Student: The site mixes greasy and aromatic side chains with lysines and acidic residues. How does a binder cover the nonpolar parts without leaving charges stranded?

Tutor: That is the problem posed by this target, an RNA-binding S4 domain-containing protein from a candidate division Zixibacteria bacterium. Every structure and outcome here is computed, and none is confirmed by experiment.

Student: The target sequence is: MRIDDYLSTVFLIKRRTVAKDWIQAGKVRLNGGRTKPGHDVNAGDLIEIYYKNHKLKVEVLEVPGKSIPKAQAENYYKPIEDLEV

The starting binder, a nanobody, is: QVQLVESGGGLVQAGGSLRLSCAASRRDILLLAMAWFRQAPGKEREFVAKIQLISGITTYGDSVKGRFTISRDNAEYLVYLQMDSLKPEDTAVYYCAARISLTDEDSPEEYDYWGQGTQVTVSS

Here is the predicted structure of the unmutated complex.
């Protein structure tokens, strides 16, 4: 699954178009590096998201095959840290 | 679905204090932030305060900074708004909100769940 799709599918970023914009703006890191909206994500990947004056780091637990209910989002990623930057 | 329940609204004299509470009815959804918004008659819904639920970091609207304090119960999705030094212009319906997504903005469109609102009236 593409990282722009993953981020919206698990509700970390509400809209896929916003996820794409943030990735293209360099606000999303995949395993410590720059990424592209079309880059695939895998279980065990680390995603860092810079938003406002904060950074959220999450671990990918599972990649969904389809749309998921909001109540299941916590099965797909685990917050590791949330820092002021 | 998450249901948010506000309590603690009422009538208070200027210079007084109130404490609002908001409880989320479910704990099986990972909430990233909870916030308070307010809406006075004829005005748009205004951001008041938020708390990020992973870090505990708080943010305040300029009009309430230094007078209001948002806090949480560590064991629950239970959030408080302590409102001190209340002014007549603080009169509004206060809404609890929660979100599961990250955002750069503190606008109402970025919040996924809303309470019914509780009236706060500050008399002169």

Numbering runs sequentially along each chain, with no antibody scheme. Each round alters the parent, the best binder so far. First, the binder's Asp112, in CDR3, forms salt bridges with target Lys14 and Lys70. How would binding shift with D112E?

Tutor: It would probably weaken sharply, and the model finds no reliable way to dock the variant. Glutamate keeps the charge but is a methylene longer, so the carboxylate's exact placement may matter.

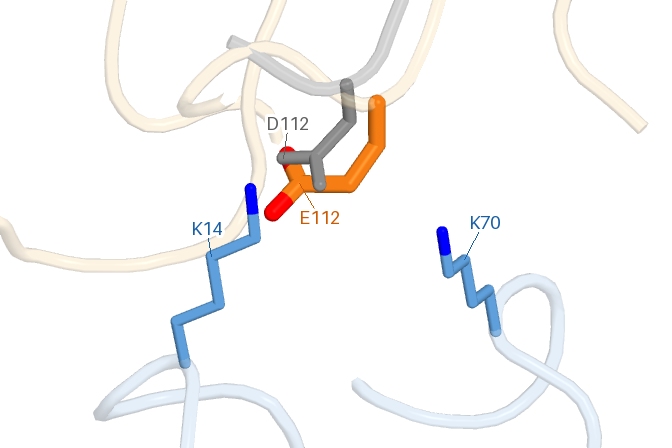
D112E beside target Lys14 and Lys70, with the old side chain gray, the new one orange and target residues blue. Dashes in these pictures mark polar contacts in a single prediction; some don't hold up in repeat predictions, and the text doesn't count them.

Student: Is binding worse or better with D112T, at that same lysine-facing position?

Tutor: Much worse, by prediction, again with no trustworthy pose. Threonine is short, but its hydroxyl presumably cannot replace a negative charge beside the lysines.

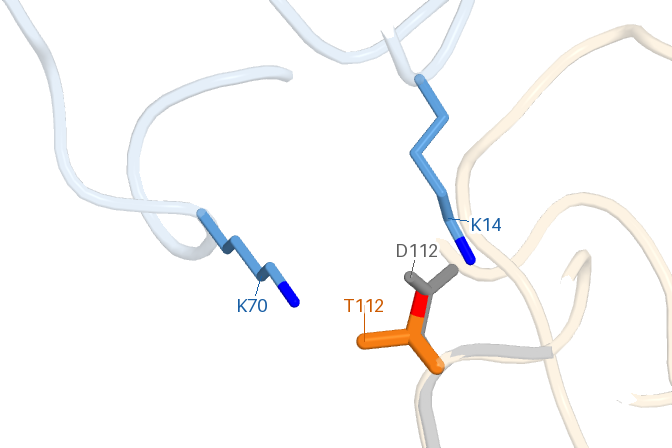
D112T laid onto the parent's pose, near target Lys14 and Lys70.

Student: The binder's Ile57, in CDR2, rests against target Glu84, and its Asp106, in CDR3, pairs with target Lys52. Does I57M with D106L gain affinity?

Tutor: No, predicted affinity falls steeply, and the placement becomes uncertain. Leucine cannot form a salt bridge, and methionine is more flexible than isoleucine, but either change could be responsible.

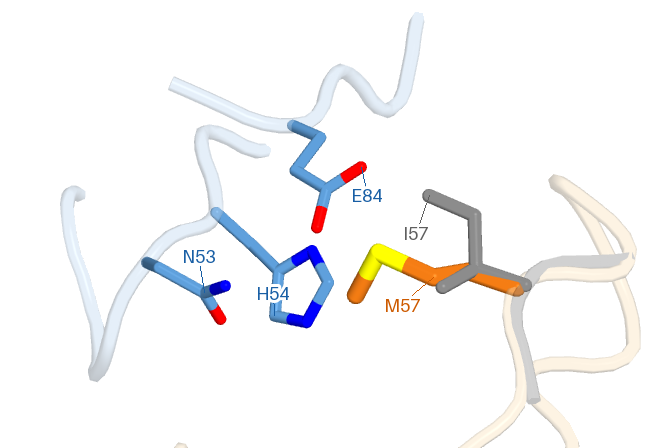
I57M laid onto the parent's pose, near target Asn53, His54 and Glu84.

Student: The binder's Leu30, in CDR1, lies against target Tyr77 and Pro79. Does L30R outperform the parent?

Tutor: Yes, it is predicted to, and it becomes the parent. Arginine keeps those contacts, reaches target Glu74 and hydrogen-bonds to the Tyr77 backbone. Its long stem probably does leucine's job while its polar tip adds an anchor.

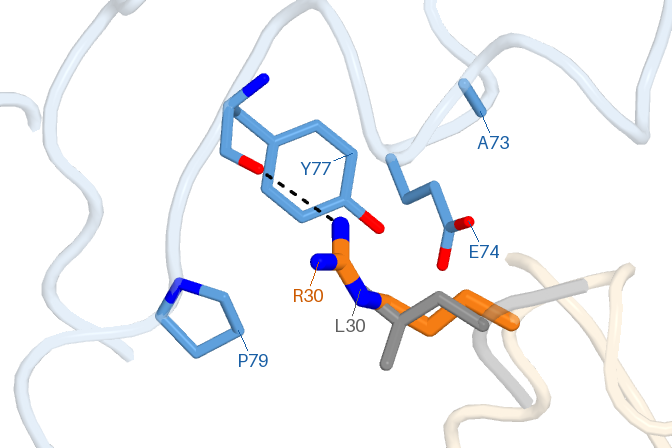
L30R with target Ala73, Glu74, Tyr77 and Pro79.

Student: The binder's Leu102, in CDR3, sits among target Trp22, Ile49, Tyr51 and Leu56, with a backbone hydrogen bond to target Leu12. How would binding shift with L102M?

Tutor: It would likely weaken greatly. Methionine keeps all those contacts, so they don't explain the loss, although the binder's Asp104 drops its hydrogen bond to the target Lys52 backbone. Perhaps branched leucine fills this pocket more snugly.

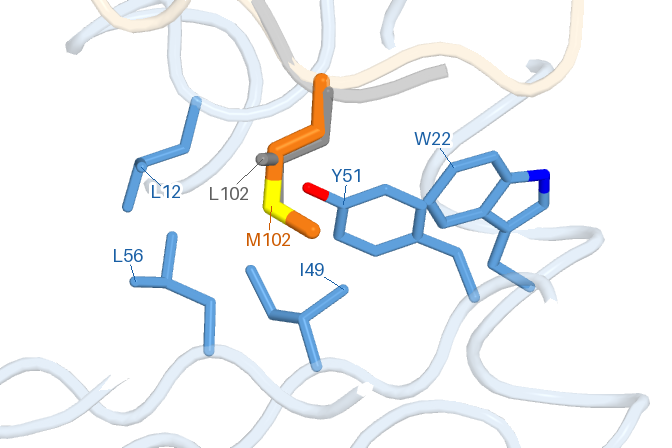
L102M among target Leu12, Trp22, Ile49, Tyr51 and Leu56.

Student: In CDR2, the binder's Ile54 touches target Pro79 and Asp82. Is binding worse or better with I54F?

Tutor: Better, in the model, so it is carried forward. Phenylalanine keeps both contacts and spreads over target Ile80 and Glu81. A broad, flat ring plausibly covers this strand more fully.

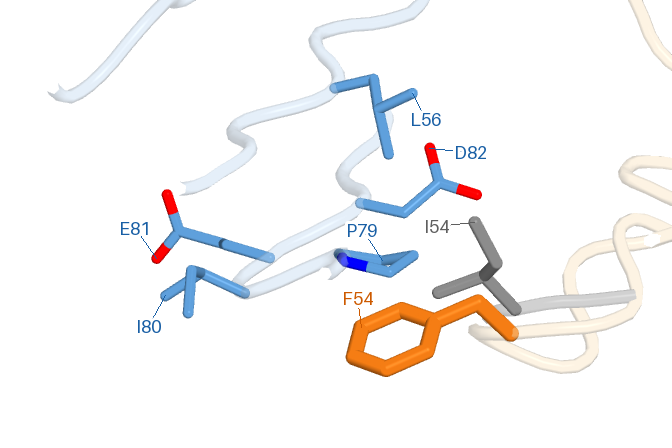
I54F with target Leu56, Pro79, Ile80, Glu81 and Asp82.

Student: The binder's Arg26, in CDR1, only grazes target Ala71, while its Asp106 still pairs with target Lys52. Does R26Q with D106E raise affinity?

Tutor: Yes, computed affinity improves, and both join the parent. Neither new residue holds a steady target contact, so that salt bridge appears dispensable. Elsewhere, the binder's Lys50 gains a hydrogen bond to target His54, and its Leu102 settles against target Leu12. The benefit may be indirect, and neither substitution can be credited alone.

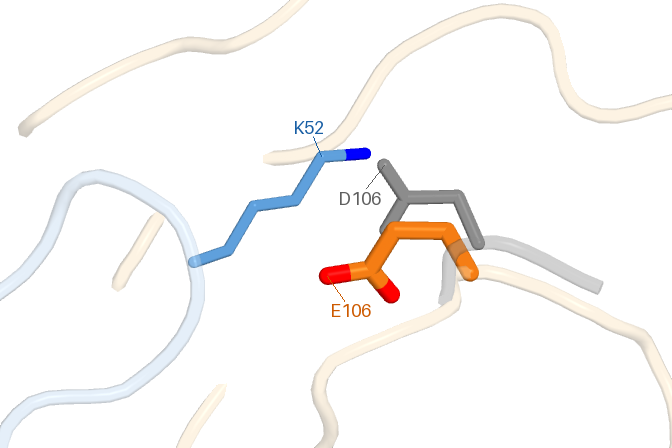
D106E near target Lys52.

Student: In CDR3, the binder's Ile100 contacts target Phe11 and Lys70. Its Asp104 lies against target Trp22, pairs with Lys27 and hydrogen-bonds to the Lys52 backbone. Does I100F with D104L outperform the parent?

Tutor: No, it is predicted to fall far short, with no dependable pose. Leucine cannot make aspartate's polar bonds, and phenylalanine may crowd its neighbours, but the effects can't be separated.

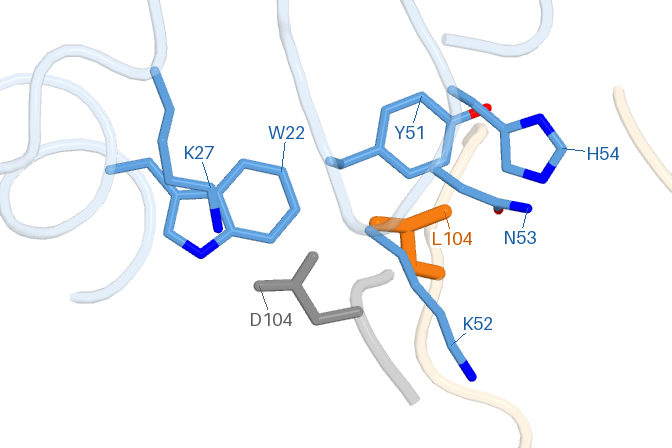
D104L laid onto the parent's pose, near target Trp22, Lys27, Tyr51, Lys52, Asn53 and His54.

Student: The binder's Gln52, in CDR2, hydrogen-bonds to target Tyr51. How would binding shift with Q52W?

Tutor: It would probably weaken a great deal. Tryptophan merely brushes target Tyr51 and Asp82. The glutamine's hydrogen bond goes, as does that from binder Lys50 to target His54. The bulky ring seems to disturb a polar network without gaining useful packing.

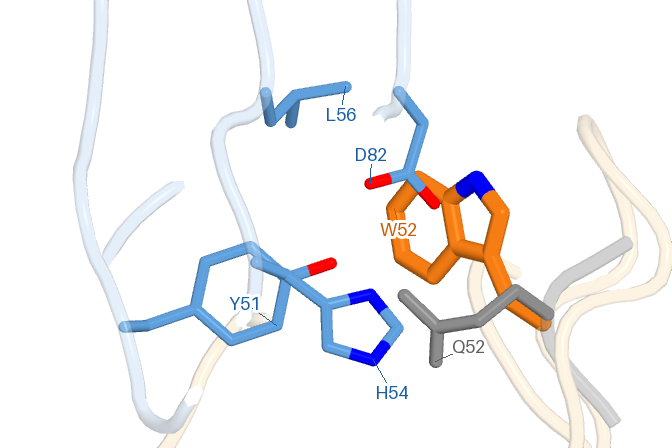
Q52W with target Tyr51, His54, Leu56 and Asp82.

Student: Also in CDR2, the binder's Thr59 makes only glancing contact with target His54. Is binding worse or better with T59D?

Tutor: Neither; it is predicted to be about the same, and the parent stays. Aspartate does form a salt bridge with target Lys52, but at the interface's edge that may only repay the cost of displacing water.

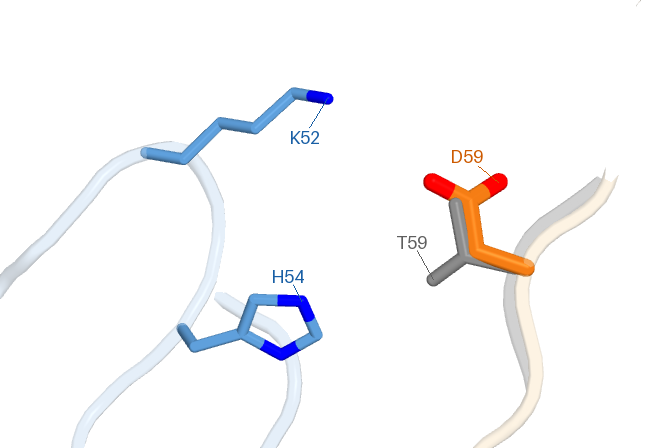
T59D with target Lys52 and His54.

Student: The binder's Leu32, in CDR1, skims target Leu12 and Tyr77, and its Phe54 covers target Pro79, Ile80 and Glu81. Does L32F with F54Y gain affinity?

Tutor: No, expected affinity drops heavily, and no convincing complex emerges. Both add bulk, and tyrosine brings a hydroxyl that needs water or a partner. Crowding is plausible, though where is unclear.

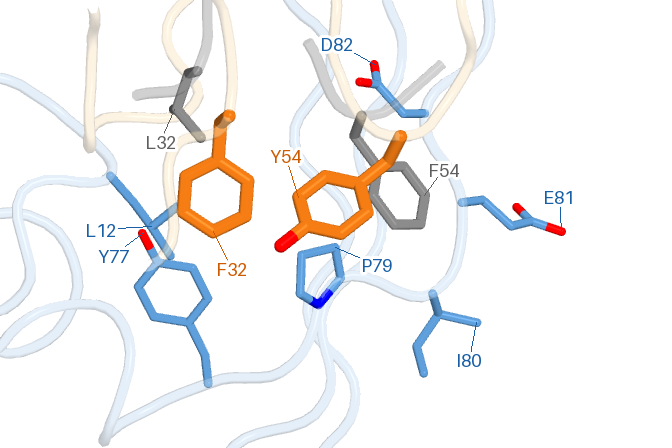
F54Y and L32F with target Leu12, Tyr77 and Pro79 through Asp82.

Student: The binder's Arg30 lies along target Glu74, Tyr77 and Pro79, hydrogen-bonding to the Tyr77 backbone. Does R30P outperform the parent?

Tutor: No, it underperforms badly in the prediction. Proline touches only target Ala73 and Glu74, giving up Tyr77 and Pro79. It probably lacks the reach, has no hydrogen-bond donor, and may also bend the loop.

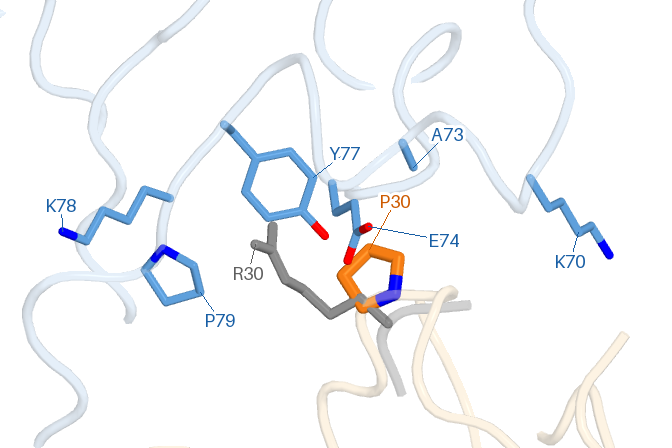
R30P with target Lys70, Ala73, Glu74, Tyr77, Lys78 and Pro79.

Student: The binder's Leu102 now touches target Leu12, Trp22, Ile49, Tyr51 and Leu56. How would binding shift with L102D?

Tutor: It would likely weaken drastically, and the model cannot place the binder with confidence. Aspartate is branched like leucine, but burying its charge among nonpolar side chains should be costly.

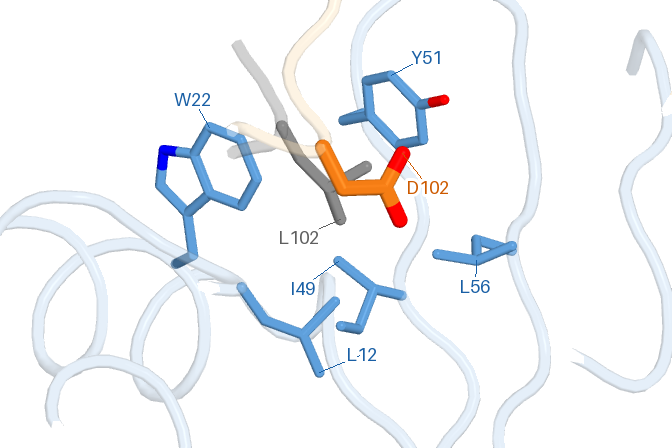
L102D laid onto the parent's pose, among target Leu12, Trp22, Ile49, Tyr51 and Leu56.

Student: In this parent, the binder's Asp112 pairs with target Lys14 only. Is binding worse or better with D112M?

Tutor: Far worse, as modelled, with no credible pose. Methionine offers the lysine no charge. Taken with glutamate and threonine, this suggests the position needs both negative charge and short reach.

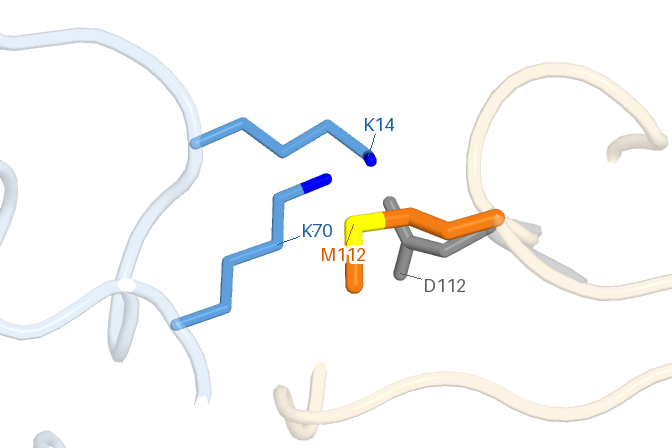
D112M laid onto the parent's pose, near target Lys14 and Lys70.

Student: Take the binder's Leu32, lightly touching target Leu12 and Tyr77, and its Leu102, in the pocket and bonded to the target Leu12 backbone. Does L32I with L102Y raise affinity?

Tutor: No, predicted affinity is greatly reduced. Isoleucine only grazes target Tyr77. Tyrosine gains that residue but loses target Trp22, Ile49 and the backbone bond. It may be too large to seat properly, though L32I could contribute.

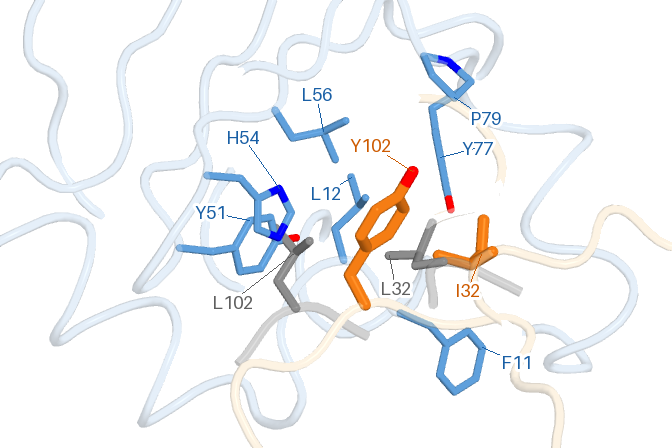
L102Y and L32I with target Phe11, Leu12, Tyr51, His54, Leu56, Tyr77 and Pro79.

Student: Returning to the binder's Arg30, which spans target Glu74, Tyr77 and Pro79, does R30N outperform the parent?

Tutor: No, it is predicted to trail far behind. Asparagine keeps Glu74, Tyr77 and the hydrogen bond to the target backbone, but misses Pro79. CDR3 also loses packing against target Leu12 and Ile13. So that hydrogen bond seems insufficient, and arginine's length, perhaps with its charge, probably matters.

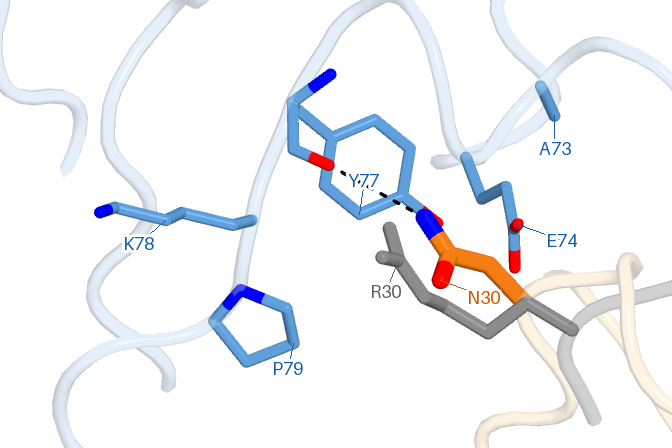
R30N with target Ala73, Glu74, Tyr77, Lys78 and Pro79.

Student: The binder's Leu102 both fills its pocket and bonds to the target Leu12 backbone. How would binding shift with L102P?

Tutor: It would probably weaken severely. Proline still touches target Leu12, Tyr51 and Leu56, and its backbone bonds to target His54, but Trp22, Ile49 and the Leu12 hydrogen bond are lost. With no backbone NH and a short ring, it likely suits neither of leucine's roles.

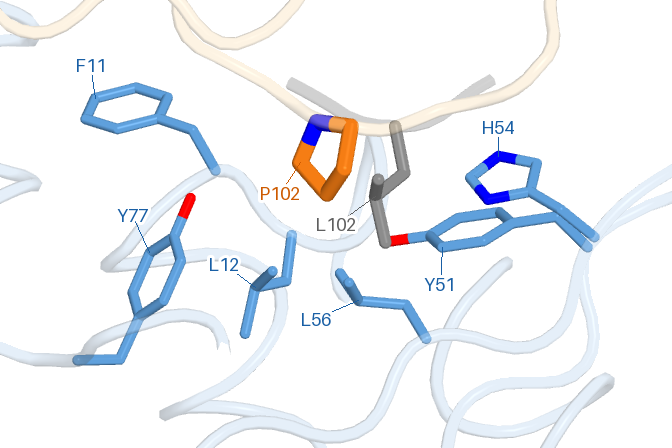
L102P with the parent laid onto the new pose, near target Phe11, Leu12, Tyr51, His54, Leu56 and Tyr77.

Student: The binder's Ser55, in CDR2, touches and hydrogen-bonds to target Asp82, while its Glu109, in CDR3, hardly meets target Lys14. Is binding worse or better with S55P and E109K?

Tutor: Much worse, the model predicts. Proline still touches Asp82 but loses the hydrogen bond, and the new lysine's backbone bonds to target Lys14. The lost bond or a positive charge near Lys14 might be responsible; this pair cannot tell us which.

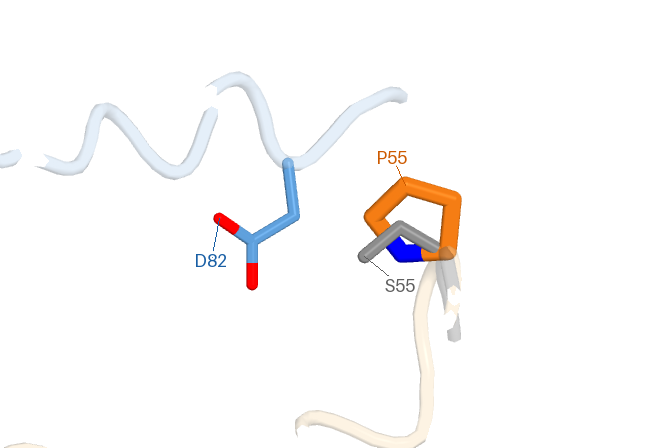
S55P beside target Asp82.

Student: Does S55P alone, replacing that serine bonded to target Asp82, gain affinity?

Tutor: No, computed affinity falls steeply even without E109K. Proline again touches Asp82 without a hydrogen bond, while binder Arg30 loses packing on target Tyr77 and binder Lys50 its bond to target His54. Removing the donor and stiffening the loop probably unsettles the wider interface.

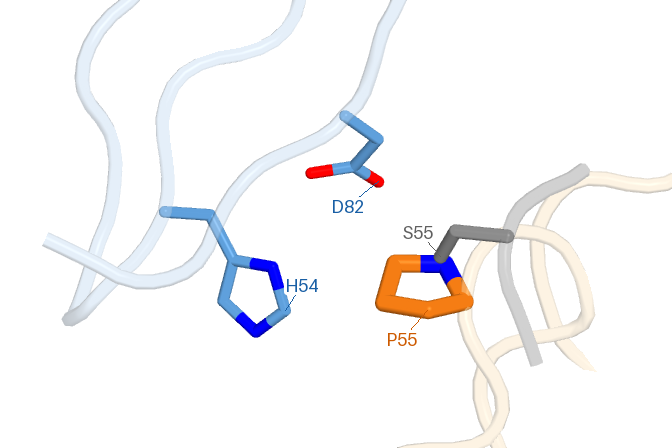
S55P with target His54 and Asp82.

Student: Which design comes out best overall?

Tutor: The one carrying R26Q, L30R, I54F and D106E. It is predicted to bind far better than the start, with a confidently modelled interface.

Its sequence is: QVQLVESGGGLVQAGGSLRLSCAASQRDIRLLAMAWFRQAPGKEREFVAKIQLFSGITTYGDSVKGRFTISRDNAEYLVYLQMDSLKPEDTAVYYCAARISLTDEESPEEYDYWGQGTQVTVSS

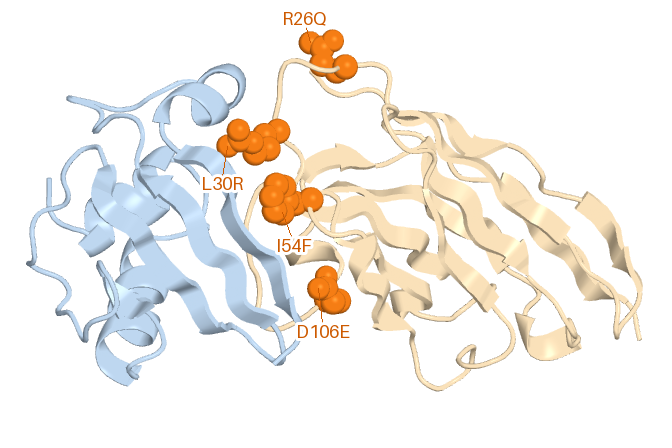
The final complex, target pale blue and binder pale orange, with side chains that differ from the start as orange spheres.

Student: So what does this target want from a binder?

Tutor: In CDR3, the predictions favor leucine at binder position 102, filling the pocket of target Leu12, Trp22, Ile49, Tyr51 and Leu56 while bonding to the Leu12 backbone. They favor aspartate at 112, facing target Lys14. Binder Ile100 and Asp104 seem worth keeping, though they are only changed together.

Along the target's stretch from Glu74 to Asp82, they favor long, polar-tipped arginine at binder position 30, a phenylalanine ring at 54 and serine's hydrogen bond at 55. Glutamine at 52 suits target Tyr51.

They disfavor proline at binder positions 30, 55 and 102, tryptophan at 52, and even conservative replacements at 102 or 112. A salt bridge to target Lys52 appears to offer little, so the predictions favor fitting the pocket and strand closely over pairing every charge.